The target is a YlxR domain-containing protein from Mogibacterium.

Target sequence: MALNENREPMRRCIGCRSSHPKGEMFRFTCQGMEIHEDITGNDEGRGVYLCKSKSCIEYARKNRAFNRAYKRAIDDKCLSELLGKMLEKTRR

Starting nanobody, numbered sequentially along the chain: QVQLVESGGGLVQAGASLRLSCAASGSSSGSILINMGWYRQAPGKQRELVAAISSVNDYTNYADSVKGRFTISRDRAKNMVYLQMNSLKPEDTAVYYCNFGYFGGDRFVDSWGQGTQVTVSS

Predicted structure:
């Protein structure tokens, strides 16, 4: 099938640091100091990737992986709100 | 579990507009909605992502082929997602699917509608 004609590009997760198919990961981009989820993969700018798992998101949040990956100031409130909402407790 | 129902498809001439709607129901209060989107699949082609919106921060993304012509939006209170399609072209002909991506626990899950046909005649 067309989806398997070429393997999806592989990207390294900034959480677990393992490489995975792009489709198994969340992609983020940064505009100014704000970070956004890029769902379509079409946002311009440098992409940063995380596995679609709560453990990788939590690791990246606790270890400031986004700040290290972008090597620039990221609005900490924006980042904390984004990752916190993605980790929103489903067992509240 | 989330159930999705698309509506608004049809047969139109090139240059026309259509608005697709997607109604979500049946979700548990414990699910965390992460993103919502519209995909399309033309005969003989791969399903492709058309437009998406993050439920986390309302950030929107579009495929290059539809930028400037399509607009995704949502009604948070009603769990509705919309796709406004302007300046339709024959290459937009496809079955359009609504998608919700969410955590139903620790696992990320995609839910899909059954699709609505959009046909654009020249």
């Amino acid at each position: 099938m067309a989806l398997n004609e070429n393997r999806e590009p592989m990207r390294r997760c900034i959480g677990c640091r393992s490489s995975h198919p792009k489709g198994e990961m969340f992609r983020f981009t940064c505009q100014g100091m704000e970070i956004h989820e890029d769902i379509t993969g079409n946002d311009e700018g440098r992409g940063v990737y995380l596995c679609k798992s709560k453990s990788c998101i939590e690791y990246a949040r606790k270890n400031r992986a986004f700040n290290r990956a972008y090597k620039r100031a990221i609005d900490d409130k924006c980042l904390s709100e984004l990752l916190g909402k993605m980790l929103e407790k489903t067992r509240r | 579990q989330v159930q999705l129902v698309e509506s608004g498809g049809g047969l139109v001439q090139a240059g026309a507009s259509l608005r697709l709607s997607c109604a979500a129901s049946g979700s548990s209060s414990g699910s965390i909605l992460i993103n919502m989107g519209w995909y399309r699949q033309a005969p003989g082609k791969q399903r492709e992502l058309v437009a998406a919106i993050s439920s986390v921060n309302d950030y929107t993304n579009y495929a290059d082929s539809v930028k400037g012509r399509f607009t995704i939006s949502r009604d948070r209170a009603k769990n509705m997602v919309y796709l406004q399609m302007n300046s339709l072209k024959p290459e937009d002909t496809a079955v359009y699917y609504c998608n919700f991506g969410y955590f139903g626990g620790d696992r990320f899950v995609d839910s899909w509608g059954q699709g609505t046909q959009v046909t654009v005649s020249s």

All structures and outcomes described here are computed predictions, and none has been verified by measurement.

## Candidate 1: I32F

The predicted binding call for I32F is a large loss. In the starting design, which is the reference (the best design so far), I32 in the binder's CDR1 rests against target E88 and K89. Both are charged, but their side chains have nonpolar stems that suit an aliphatic neighbor. The candidate has no reliable pose, so its contacts are unknown. A rigid aromatic ring may be too bulky here.

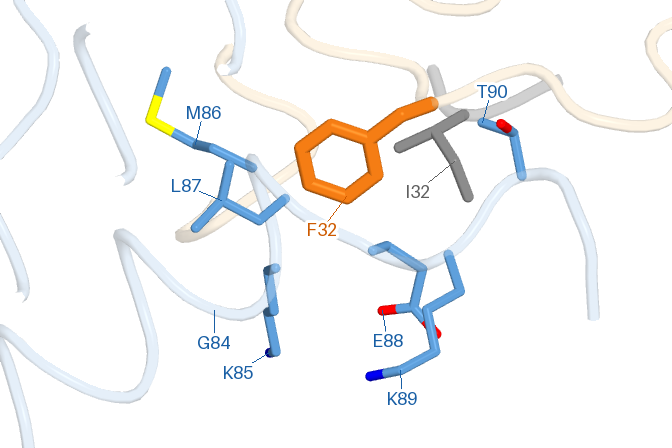
I32F overlaid on the reference pose near target E88 and K89, with the old side chain in gray, the new one in orange and target residues in blue. These views use one predicted model apiece and draw its polar contacts as dashes; the discussion ignores those that don't recur across predictions.

## Candidate 2: S54F

For S54F, the computed verdict is strongly destabilizing for binding. Binder S54, in CDR2, only grazes target I39. Phenylalanine could in principle make more of that hydrophobic neighbor, but the model cannot place this candidate with confidence. The light contact probably does not mean there is room for a ring.

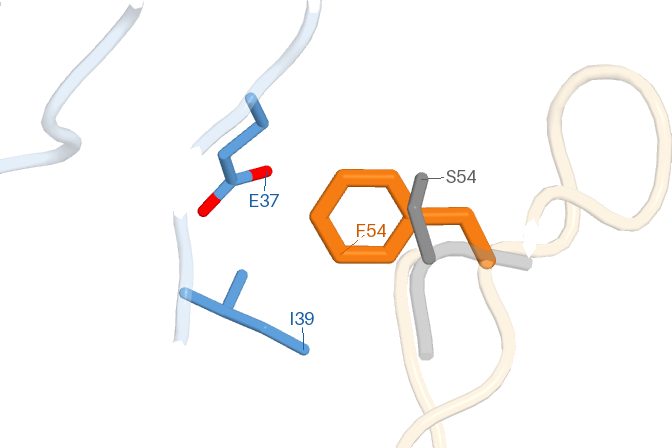
S54F with target E37 and I39.

## Candidate 3: G30T

G30T in the binder is expected to lower affinity sharply. G30 lies in CDR1 and just brushes target T90, and no dependable pose emerges with threonine. So faint a contact does not explain the loss. One possibility is that the loop needs backbone angles that glycine adopts easily and a β-branched residue does not.

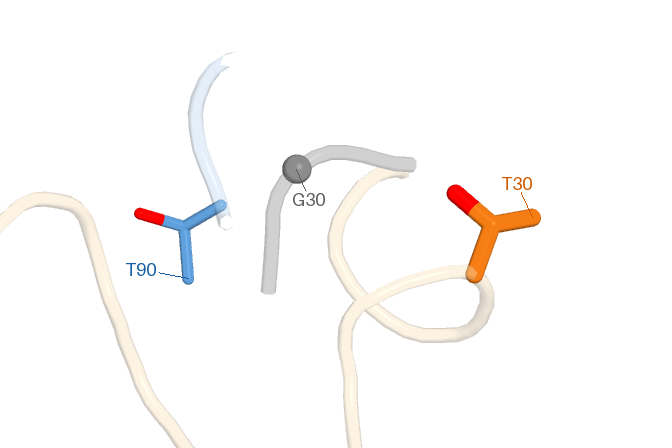
G30T overlaid on the reference pose, beside target T90.

## Candidate 4: N61T

In the computational screen, N61T is predicted to weaken binding. The binder's N61, in CDR2, lies against the target loop at D38, I39 and T40, and hydrogen-bonds to D38, D43 and the backbone of I39. Threonine keeps only the packing on T40.

Nearby, binder Y59 loses its hydrogen bond to target D43, and the backbone of binder Y62 loses its bond to target N42. Threonine is polar too, but its short, branched side chain apparently cannot match the reach and geometry of the asparagine amide.

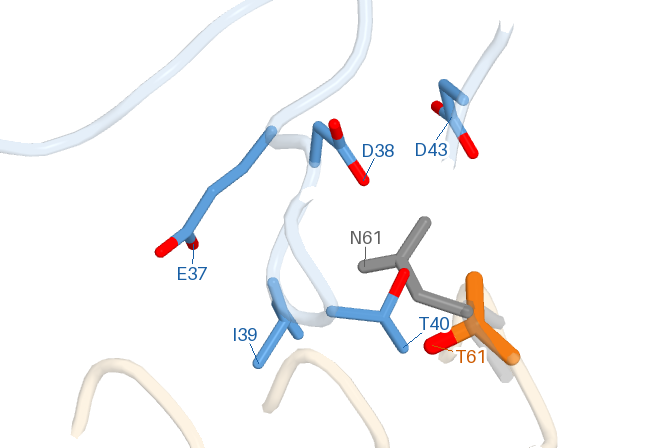
N61T with target D38, I39, T40 and D43.

## Candidate 5: V56G

The modelled binding call for V56G is a heavy loss. V56 in the binder's CDR2 sits against L82, K85 and M86 on a target helix and makes a backbone hydrogen bond to K85. The glycine candidate finds no convincing pose. Removing the side chain likely uncovers this largely nonpolar patch, and the added flexibility may also unsettle the backbone bond.

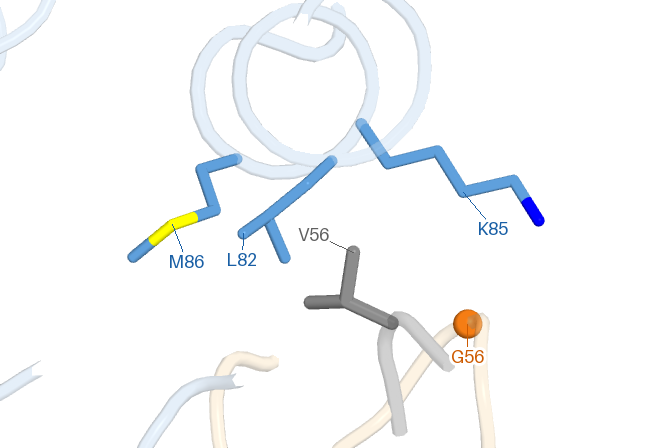
V56G overlaid on the reference pose, with target L82, K85 and M86.

## Candidate 6: T60A

T60A receives a predicted verdict of stabilizing for binding. Neither threonine nor alanine at this CDR2 position keeps steady contact with the target. Some contacts elsewhere disappear: binder V56 no longer packs against target M86, binder Y59 loses its hydrogen bond to target Q31, and binder N61 loses its bond to target D43.

These changes do not account for the gain, which may come indirectly from how CDR2 is shaped. T60A is carried forward, and this candidate becomes the reference.

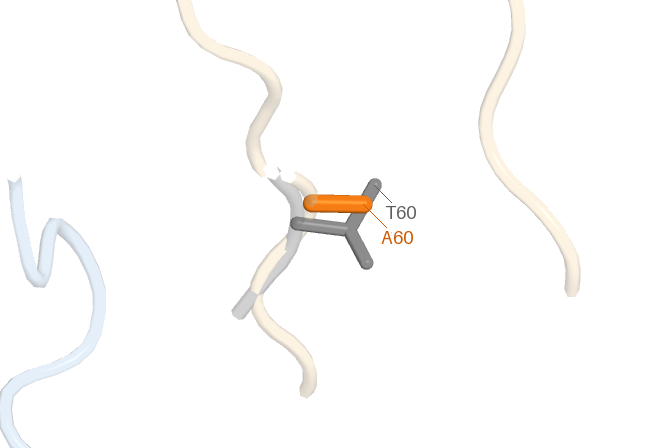
T60A, with no target residue close enough to be drawn.

## Candidate 7: G105Y

G105Y is expected to reduce the binder's affinity greatly. In the reference, G105 in CDR3 forms a backbone hydrogen bond to target K54. With tyrosine, the model settles on no clear pose. A backbone bond does not itself require glycine, but the loop conformation that presents it might, and a large side chain would restrict that conformation.

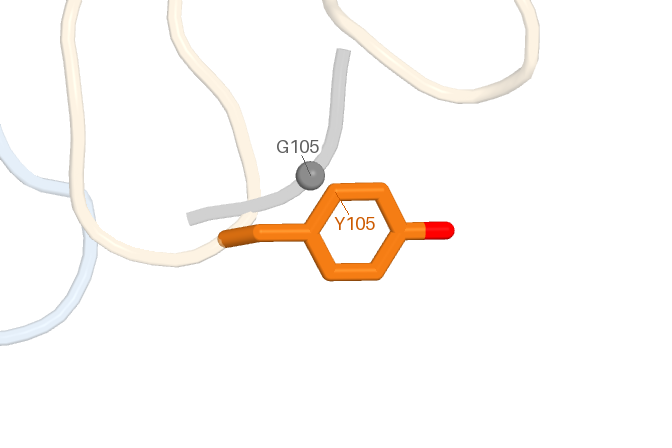
G105Y overlaid on the reference pose, with no target residue near enough to appear.

## Candidate 8: N35L

The screen predicts much weaker binding for N35L. Binder N35, in CDR1, hydrogen-bonds to target E37 and touches target I39. Leucine is similar in size and could suit I39, but it has no donor to offer the E37 carboxylate. The candidate's pose is uncertain, and a plausible cause is a nonpolar group placed against a charge that needs a partner.

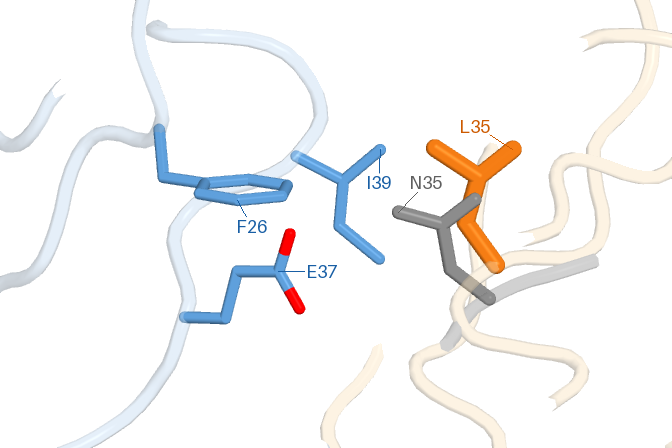
N35L with target F26, E37 and I39.

## Candidate 9: F103H

For F103H, the predicted call is a major loss of binding. The ring of F103, in the binder's CDR3, nestles among target F26, K52, S53, K54 and I57. Target F26 and I57 offer hydrophobic surface, and the lysine stems can add to it. Histidine yields no trustworthy pose. Its ring is smaller and more polar, so it probably fills this site poorly and costs more to remove from water.

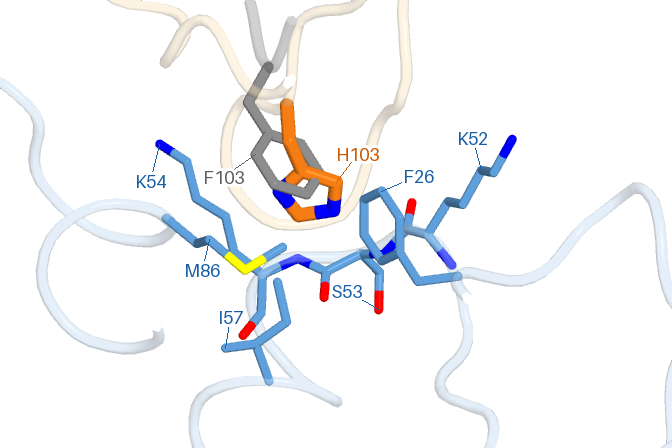
F103H overlaid on the reference pose, with target F26, K52, S53, K54 and I57.

## Candidate 10: F103Y

The computed verdict on F103Y is highly destabilizing for binding. Tyrosine keeps the ring that the binder sets against target F26, I57 and K52 to K54, adding only a hydroxyl, yet the complex cannot be modelled with confidence. The hydroxyl may crowd the site or become buried without a partner. Together with the histidine result, this suggests that aromatic character alone is insufficient.

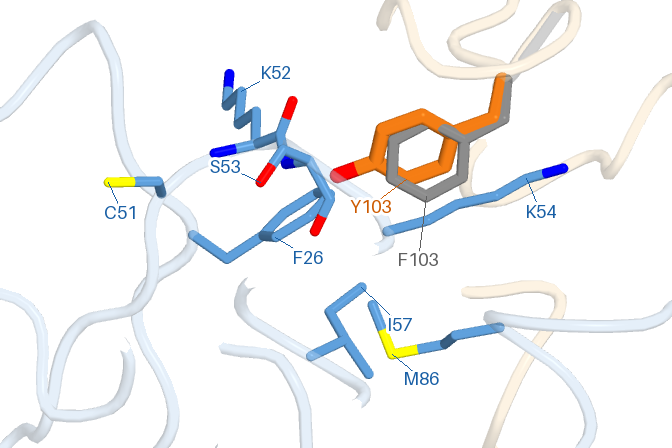
F103Y overlaid on the reference pose, with target F26, K52 to K54, I57 and M86.

## Candidate 11: F103S

F103S in the binder is expected to cause a steep drop in affinity. Serine removes the ring altogether, and the candidate has no well-defined pose. A small polar side chain presumably leaves the surface around target F26 and I57 uncovered, taking away a main anchor of CDR3.

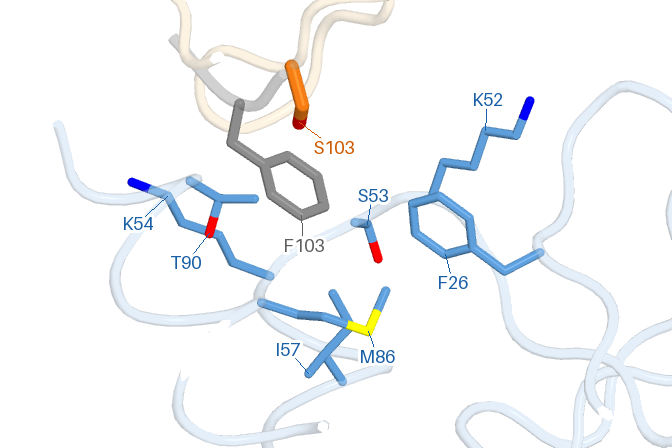
F103S with target F26, K52 to K54, I57 and M86.

## Candidate 12: G105R

In the screen, G105R is predicted to weaken binding severely. As with tyrosine, the reference's backbone hydrogen bond from binder G105 to target K54 gives way to an uncertain pose. Arginine's positive charge could be unwelcome near target lysines, but neutral tyrosine also fares badly. Added bulk or lost backbone freedom is the simpler explanation for both.

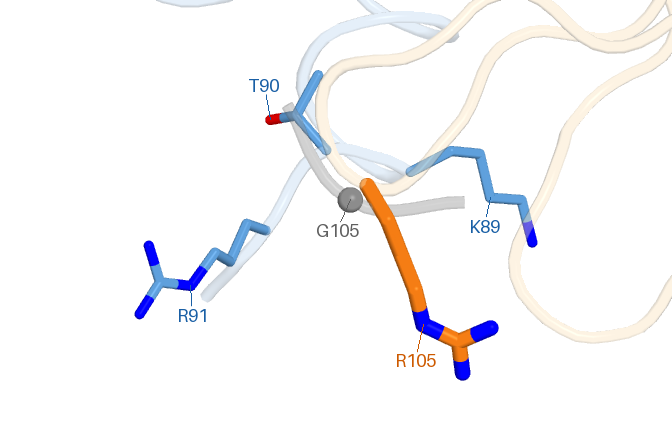
G105R with target K89, T90 and R91.

## Candidate 13: F103N

The binding call computed for F103N is a large loss. Asparagine puts a short polar amide where the binder's phenyl ring meets target F26, I57 and K52 to K54, and no credible pose results. Histidine, tyrosine, serine and asparagine differ widely in size, but all bring a polar group. The site therefore appears to need a nonpolar side chain that closely fits its shape.

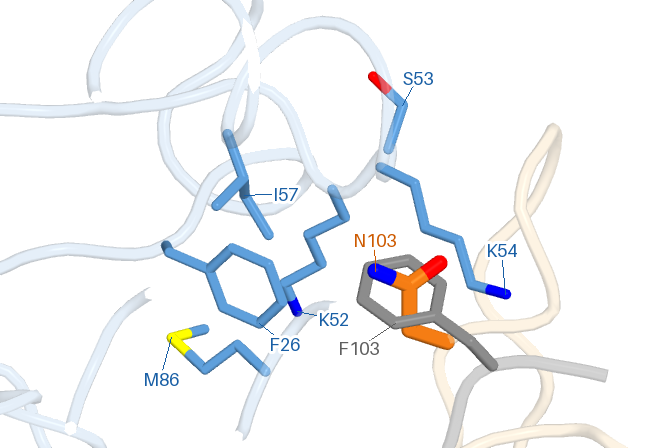
F103N overlaid on the reference pose, with target F26, K52, S53, K54 and I57.

## Candidate 14: Y59L

The modelled verdict for Y59L is strongly destabilizing for binding. In the reference, Y59 in the binder's CDR2 packs against target H36 and D43 and hydrogen-bonds to D43. The leucine candidate cannot be positioned reliably. Tyrosine likely suits this polar surface because it combines a flat ring with a donor at its tip. Leucine lacks both, so their contributions cannot be separated.

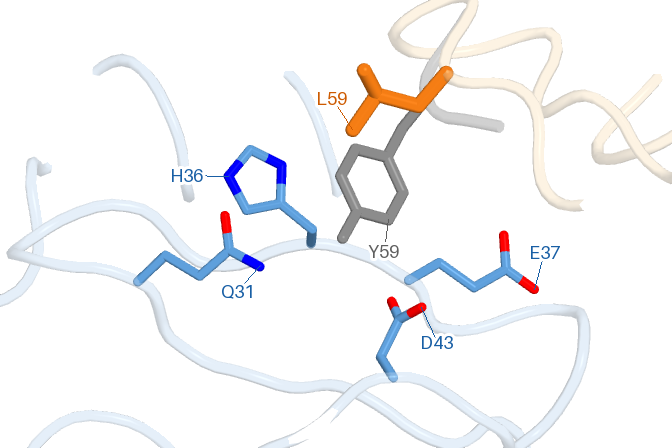
Y59L with target Q31, H36, E37 and D43.

## Candidate 15: N57S

N57S is expected to raise the binder's affinity for the target. N57, in CDR2, hydrogen-bonds to target H36, whereas serine makes only glancing contact with that residue. Losing a hydrogen bond does not explain an improvement. The smaller side chain may let the loop sit more comfortably, and an exposed bond may be worth little when water can replace it. N57S joins T60A in the new reference.

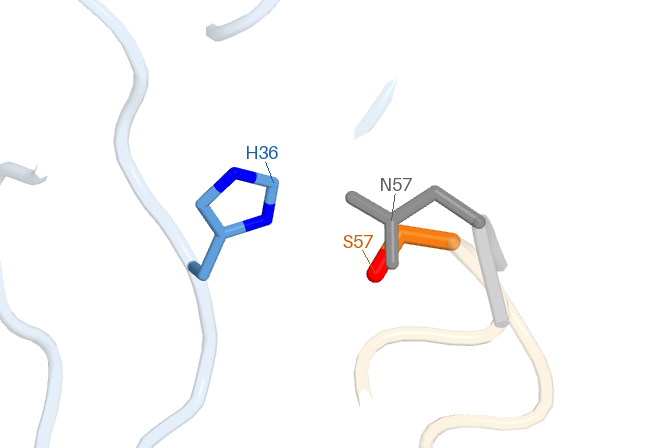
N57S beside target H36.

## Candidate 16: I32V

The screen predicts that I32V leaves binding essentially unchanged. In the current reference, binder I32 contacts target L87, E88 and K89. Valine keeps E88 and K89 and touches M86 in place of L87. A slightly smaller β-branched side chain seems to serve about equally well, which fits the idea that phenylalanine is too bulky. With no clear gain, the reference keeps I32.

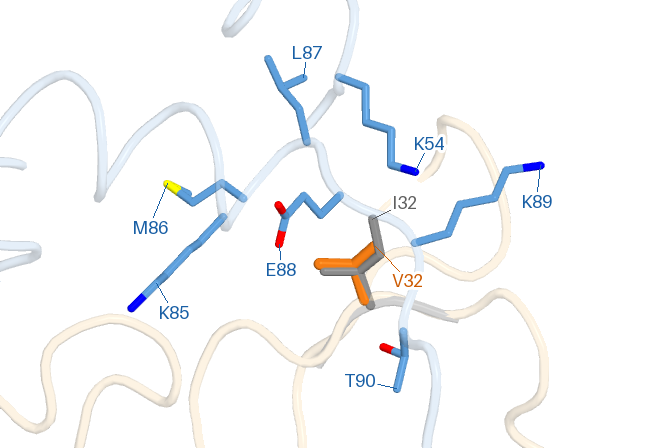
I32V with target M86, L87, E88 and K89.

## Candidate 17: N61Y

The predicted call for N61Y is a severe loss of binding. In this reference, binder N61 still packs along target D38, I39 and T40 and hydrogen-bonds to the I39 backbone. Tyrosine leaves the pose unresolved, probably because its ring cannot fit so close to the target loop. Since the shorter threonine also does worse, the position seems to need both the size and the bonding geometry of asparagine.

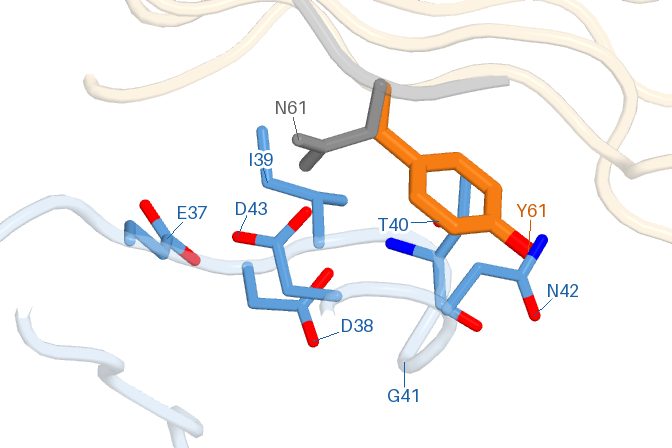
N61Y overlaid on the reference pose, with the target segment from E37 to D43.

## What the predictions favor

The best design overall is N57S+T60A. It is predicted to bind far better than the starting nanobody, although confidence in its modelled interface is only moderate.

Final sequence: QVQLVESGGGLVQAGASLRLSCAASGSSSGSILINMGWYRQAPGKQRELVAAISSVSDYANYADSVKGRFTISRDRAKNMVYLQMNSLKPEDTAVYYCNFGYFGGDRFVDSWGQGTQVTVSS

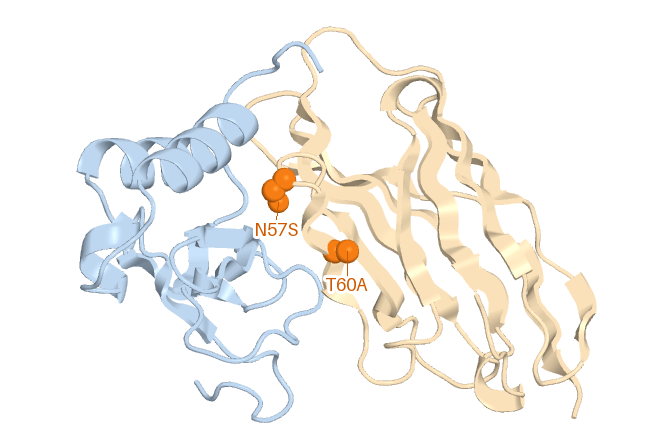
The whole final complex, with the target in pale blue, the binder in pale orange and the N57S+T60A side chains as orange spheres.

The predictions favor nonpolar side chains over the target's hydrophobic surface. Binder F103 fills the site around target F26 and I57, and every replacement tried does much worse. Binder V56 covers target L82 and K85, while isoleucine or valine at binder position 32 suits target E88 and K89. Binder I34 and F108 also pack on target F26, but neither is tested by substitution.

Along the target stretch from H36 to D43, the model favors precisely placed hydrogen-bonding groups: binder N35 to target E37, binder Y59 to target D43, and binder N61 to the target's I39 backbone. Binder L49 and A52 add nonpolar contact with target I39, and the backbone of binder Y62 bonds to target N42.

In the final model, the backbone bond to target K54 comes from binder D106, which also bonds to the backbone of target S55. Glycine remains the preferred residue at binder positions 30 and 105, possibly for loop shape. Both predicted gains come from smaller CDR2 side chains with little or no target contact, S57 and A60.

On the binder, the predictions argue against aromatic bulk at positions 32, 54 and 61, polar groups at 103, stripping the side chain from 56, and trading the hydrogen-bonding residues at 35 or 59 for leucine.